# Mutating a nanobody against an AH domain-containing protein

The target was an AH domain-containing protein from Euteleostomi, and the sequence used may represent a single domain.

Target sequence: MSHNALCFELAMGLECTRQIISEKLGRGSRTVDLELEAQIDILRDNKKKYENILKLAQTLATQLFQMVHTQKQLGDAFADLSLKSLELHEEFGYNADTQKLLAKNGETLLGAINFFIASVNTLVNKTIEDTLMTVKQYENARIEYDAYRTDLEELNLGPRDANTLPKIEQSQHLFQIHKEKYDKMRSDVSVKLKFLEENKVKFFLAF

The site lay on the target's helices, and the binder was a 113-residue nanobody.

Starting nanobody: EVQLVESGGGVVQPGGSLRLSCVASRIDFDGFIMAWYRQTPGNQRDWLATIFFNGNTVYADSVKGRFTVSRDNAKNTVYLQMNSLRPEDTALYYCRDYLNDYWGQGTLVTVSS

Numbering is sequential along each chain and follows no antibody scheme. The target site comprised two stretches, Q58 to K72 and E107 to N121, which met the nanobody's three binding loops (CDR1, CDR2 and CDR3) and its framework residue W47.

All structures and binding effects were computed, not measured. Each round made one mutation in the reference, the best nanobody up to that point.

## Around target F65

Round 1 changed T to S at position 50 in CDR2, where threonine rested against target F65. The short version: likely no change in binding, so the reference stayed. Serine still reached F65, which suggested that the threonine methyl group added little.

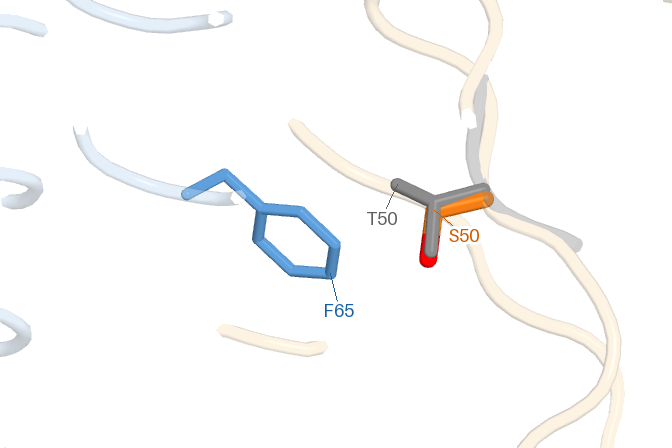
T to S at position 50 beside target F65, with the old side chain in gray, the new one in orange and target residues in blue. In every panel, a dashed line is a polar contact in that particular model; the discussion ignores those that don't recur across predictions.

Round 2 changed Y to V at position 98 in CDR3. The tyrosine lay against target F65 and E107 and hydrogen-bonded to target K72 and E107. The takeaway was that predicted binding deteriorated sharply, and the mutation was dropped. The variant could not be placed reliably on the target. Valine has neither a ring nor a hydroxyl, so it probably could not bridge the aromatic and charged residues here.

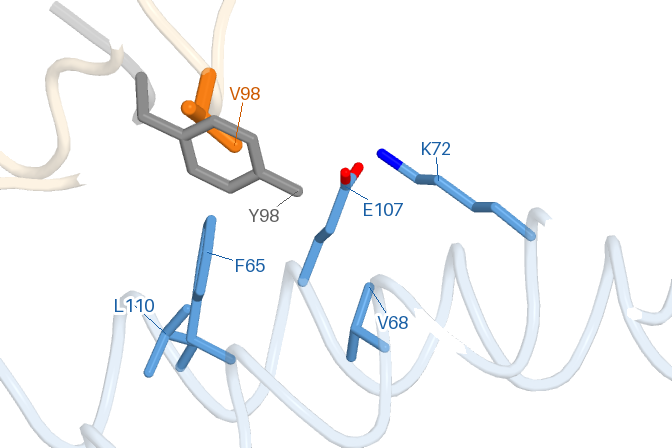
Y to V at position 98, with target F65, V68, K72, E107 and L110.

## Around target N114 and I117

Round 3 changed F to L at position 32 in CDR1, where the ring contacted target N114 and I117. Assessed against the target, the variant was predicted to bind more strongly than the reference, and it became the new reference.

L32 itself made no consistent contact. However, the backbone of binder G31 gained a hydrogen bond to target N114, binder I33 traded target F65 for N114, and binder F53 reached target A118, while binder F52 lost target A61. The smaller side chain may have let its neighbours settle closer to the helix carrying N114.

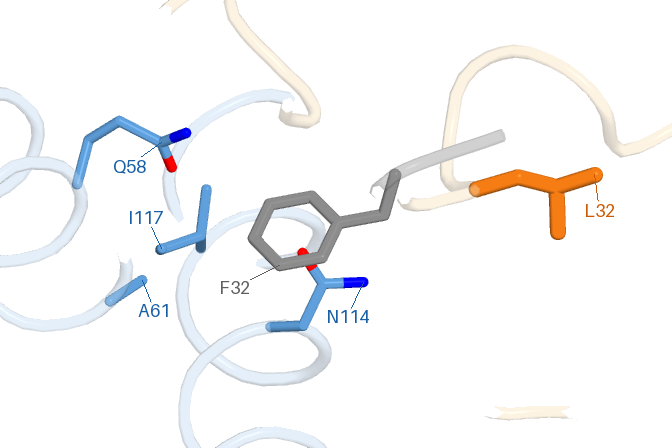
F to L at position 32, with target Q58, A61, N114 and I117.

Round 4 changed F to Y at position 53 in CDR2, whose ring sat against target I117, A118 and N121. On evaluation, the mutation hurt predicted binding and was not kept. Tyrosine preserved those contacts and added a hydrogen bond to N121, so the contacts did not explain the loss. Possibly the new bond failed to repay the cost of removing water from the hydroxyl.

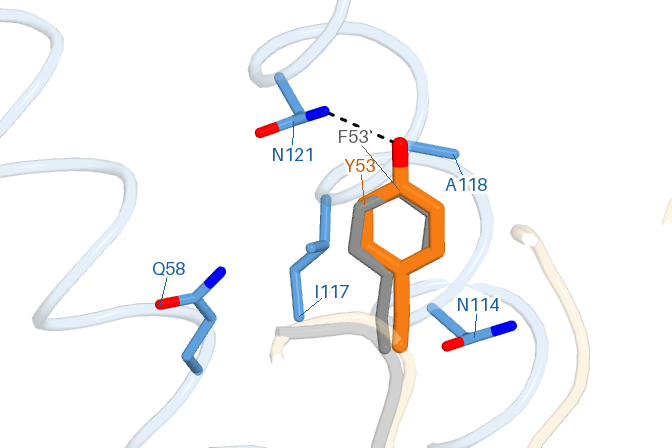
F to Y at position 53, with target residues including I117, A118 and N121.

## The CDR2 and CDR3 contacts

Round 5 changed V to P at position 58 in CDR2, where valine touched target Q66. In short, binding was likely worse, and valine stayed. Proline contacted target F65 instead of Q66. Its ring restricts the backbone and removes an amide hydrogen, which may have distorted this end of the loop.

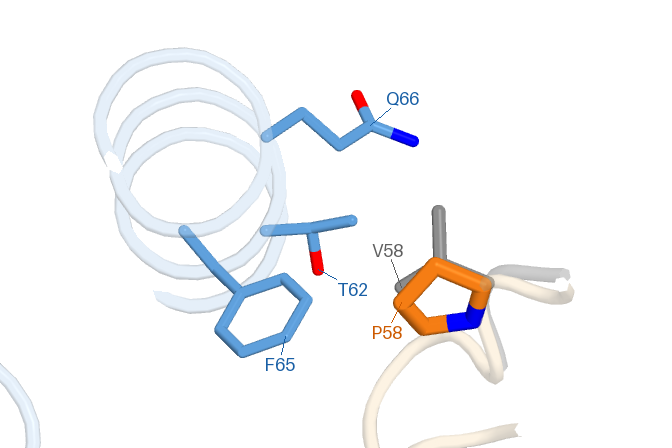
V to P at position 58, with target T62, F65 and Q66.

Round 6 changed L to Y at position 99 in CDR3, where leucine lay across target L110, G111 and N114. The takeaway here was a large deterioration in modelled binding, and the reference stood. No dependable bound arrangement emerged. A helical glycine such as G111 leaves a shallow hollow, which may have suited leucine better than a long, rigid ring.

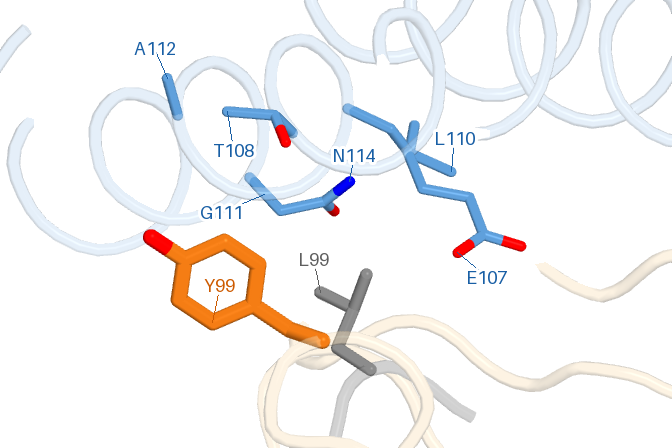
L to Y at position 99, with target residues including E107, L110, G111 and N114.

Round 7 changed N to S at position 54 in CDR2. The asparagine both touched and hydrogen-bonded to target Q58. When assessed, the variant was expected to bind about as strongly as the reference, which was retained. Serine stayed against Q58 without the hydrogen bond, suggesting that asparagine's bond had been worth little on balance.

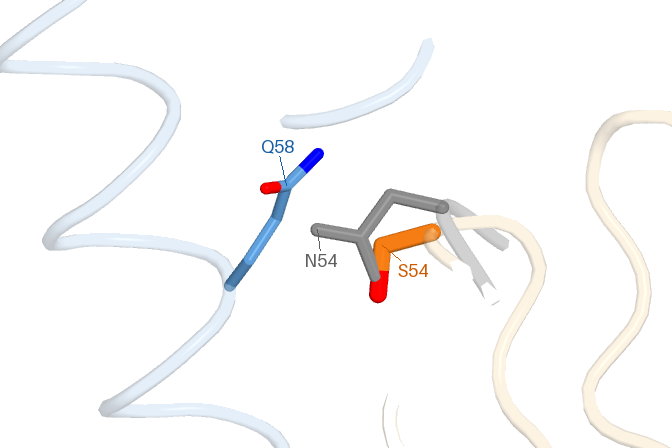
N to S at position 54, with target Q58.

Round 8 changed Y to P at position 98. In this reference, the tyrosine contacted target F65, E107 and L110 and hydrogen-bonded to K72 and E107. Evaluation indicated that the mutation greatly hurt predicted binding, and it was discarded. Proline only grazed F65 and E107 and made neither bond. Binder F52 also lost target F65, and binder L99 lost target G111. As with valine, the missing ring and hydroxyl were the likely cause, perhaps compounded by backbone strain.

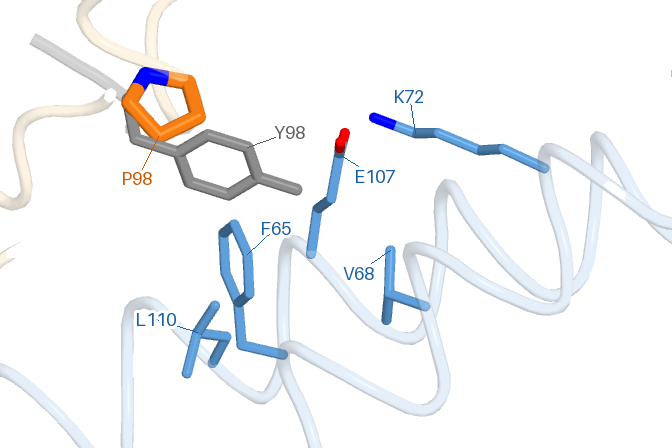
Y to P at position 98, with target F65, V68, K72, E107 and L110.

Round 9 changed F to L at position 52 in CDR2, where the ring met target T62 and F65. The short version: likely worse binding, so phenylalanine stayed. Leucine touched target A61 and T62 but not F65, and binder L99 lost target G111. A smaller, branched side chain apparently could not fully replace the broad aromatic face.

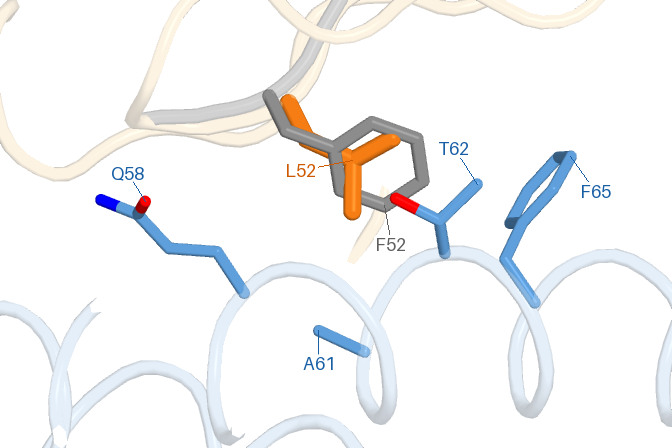
F to L at position 52, with target Q58, A61, T62 and F65.

Round 10 changed L to E at position 99, replacing the leucine that covered target L110, G111 and N114. The takeaway was that computed binding deteriorated steeply, and the mutation was rejected. Glutamate touched only N114, to which it hydrogen-bonded, and binder Y98 lost its bond to target K72. A charge was probably ill suited to the nonpolar patch at L110 and G111, especially with acidic target E107 nearby. Together with the tyrosine result, this pointed to a preference for a moderately sized nonpolar residue.

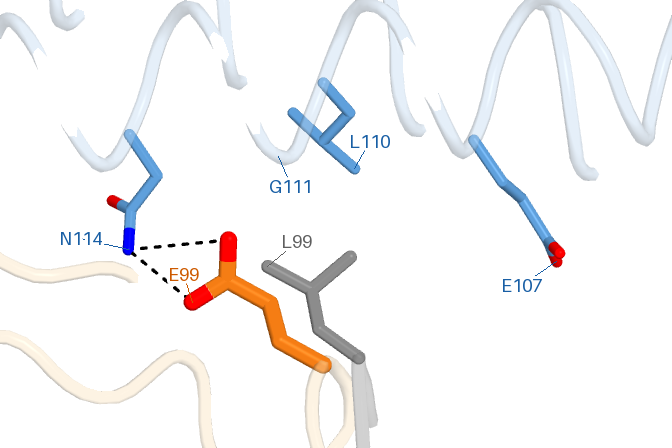
L to E at position 99, with target E107, L110, G111 and N114.

Round 11 changed N to T at position 54, where asparagine lay against target Q58 and hydrogen-bonded to it. On assessment, this variant was predicted to bind more strongly than the reference and replaced it, carrying L32 forward as well.

Threonine kept both interactions with Q58. Binder F52 gained target Q58, A61 and L110 while leaving F65, and binder L99 lost target L110. Since serine had made no clear difference, threonine's extra methyl group may have helped orient the hydroxyl and reshape the packing nearby.

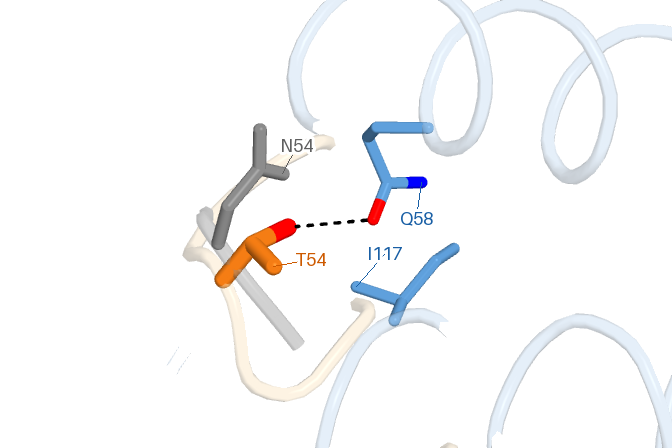
N to T at position 54, with target Q58 and I117.

## The CDR1 backbone

Round 12 changed G to A at position 31, whose backbone hydrogen-bonded to target N114. In short, binding was likely unchanged, and glycine stayed. Alanine kept the bond, and binder L99 regained target L110. A bond made through the backbone apparently left room for a small side chain without benefiting from it.

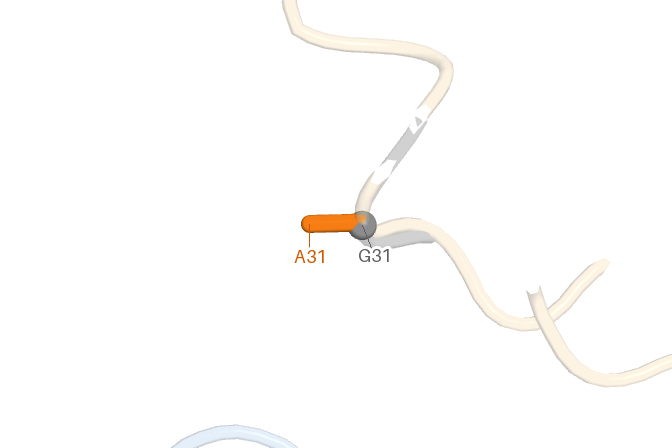
G to A at position 31, with no target residue near enough to be drawn.

## CDR2 along target Q58 to Q66

Round 13 changed F to S at position 52, where the ring now spanned target Q58, A61, T62 and L110. The takeaway was a severe deterioration in predicted binding, so the reference was kept. The variant's placement was too uncertain to assign contacts. With leucine worse and serine far worse than their respective references, this position seemed to need hydrophobic bulk.

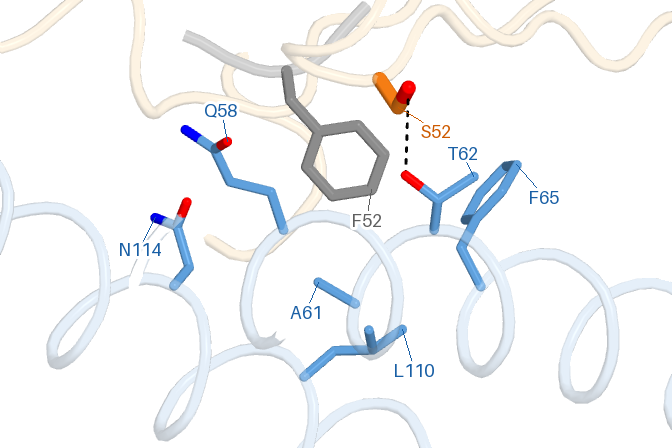
F to S at position 52, with target residues including Q58, A61, T62, F65 and L110.

Round 14 changed V to L at position 58, where valine now touched target F65 and Q66. Binding was evaluated, and the mutation was predicted neither to help nor to hurt, so it was not adopted. Leucine held both contacts and added target T62, while target L110 passed from binder F52 to binder L99. The position seemed to accept either aliphatic side chain, consistent with proline's problem lying in the backbone.

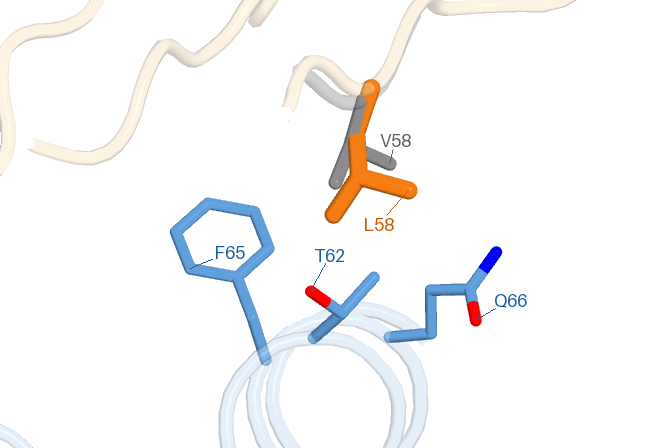
V to L at position 58, with target T62, F65 and Q66.

Round 15 changed N to G at position 56, where asparagine rested on target Q58. The assessed variant was expected to bind about as strongly as the reference, which stayed in place. Glycine only brushed target Q58 and T62. Binder V58 gained target T62, while binder T54 lost its packing against target Q58. The asparagine side chain probably contributed little.

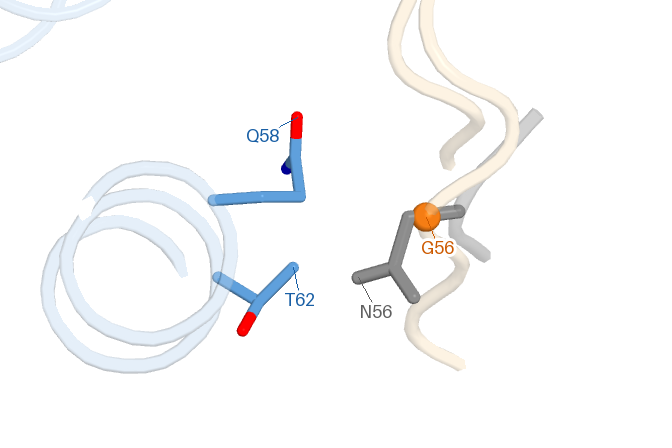
N to G at position 56, with target Q58 and T62.

## The whole interface

The best design was the reference from round 11, combining F to L at position 32 with N to T at position 54. It was predicted to bind far better than the starting nanobody, although confidence in its modelled interface was only moderate.

Final nanobody: EVQLVESGGGVVQPGGSLRLSCVASRIDFDGLIMAWYRQTPGNQRDWLATIFFTGNTVYADSVKGRFTVSRDNAKNTVYLQMNSLRPEDTALYYCRDYLNDYWGQGTLVTVSS

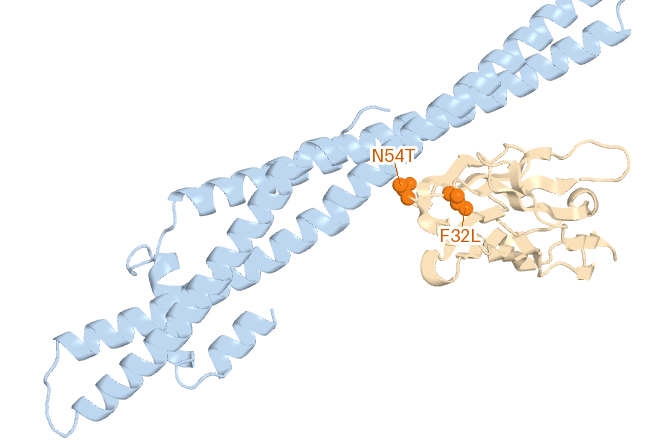
The final complex, with the target in pale blue, the binder in pale orange and the mutated side chains L32 and T54 as orange spheres.

The predictions favored two aromatic anchors on the binder: tyrosine at 98, lying on target F65 and hydrogen-bonding to K72 and E107, and phenylalanine at 52, reaching across both stretches of the site. They also preferred phenylalanine to tyrosine at binder position 53, facing target I117, A118 and N121. Leucine was strongly favored over tyrosine or glutamate at 99, though it was tested only before round 11 and was not among the final design's main contacts.

Around these anchors, the predictions favored leucine over phenylalanine at binder position 32, and threonine at 54 against target Q58. Binder positions 31, 50, 56 and 58 each tolerated a modest change without gain. Binder I33 and W47 also made contacts but went untested, as did R96, whose positive charge sat close to that of target K72.

For predicted binding, the changes to avoid were shrinking the binder's aromatic residues at 52 or 98, adding a hydroxyl at 53, placing a large ring or a negative charge at 99, and introducing proline at 58 or 98.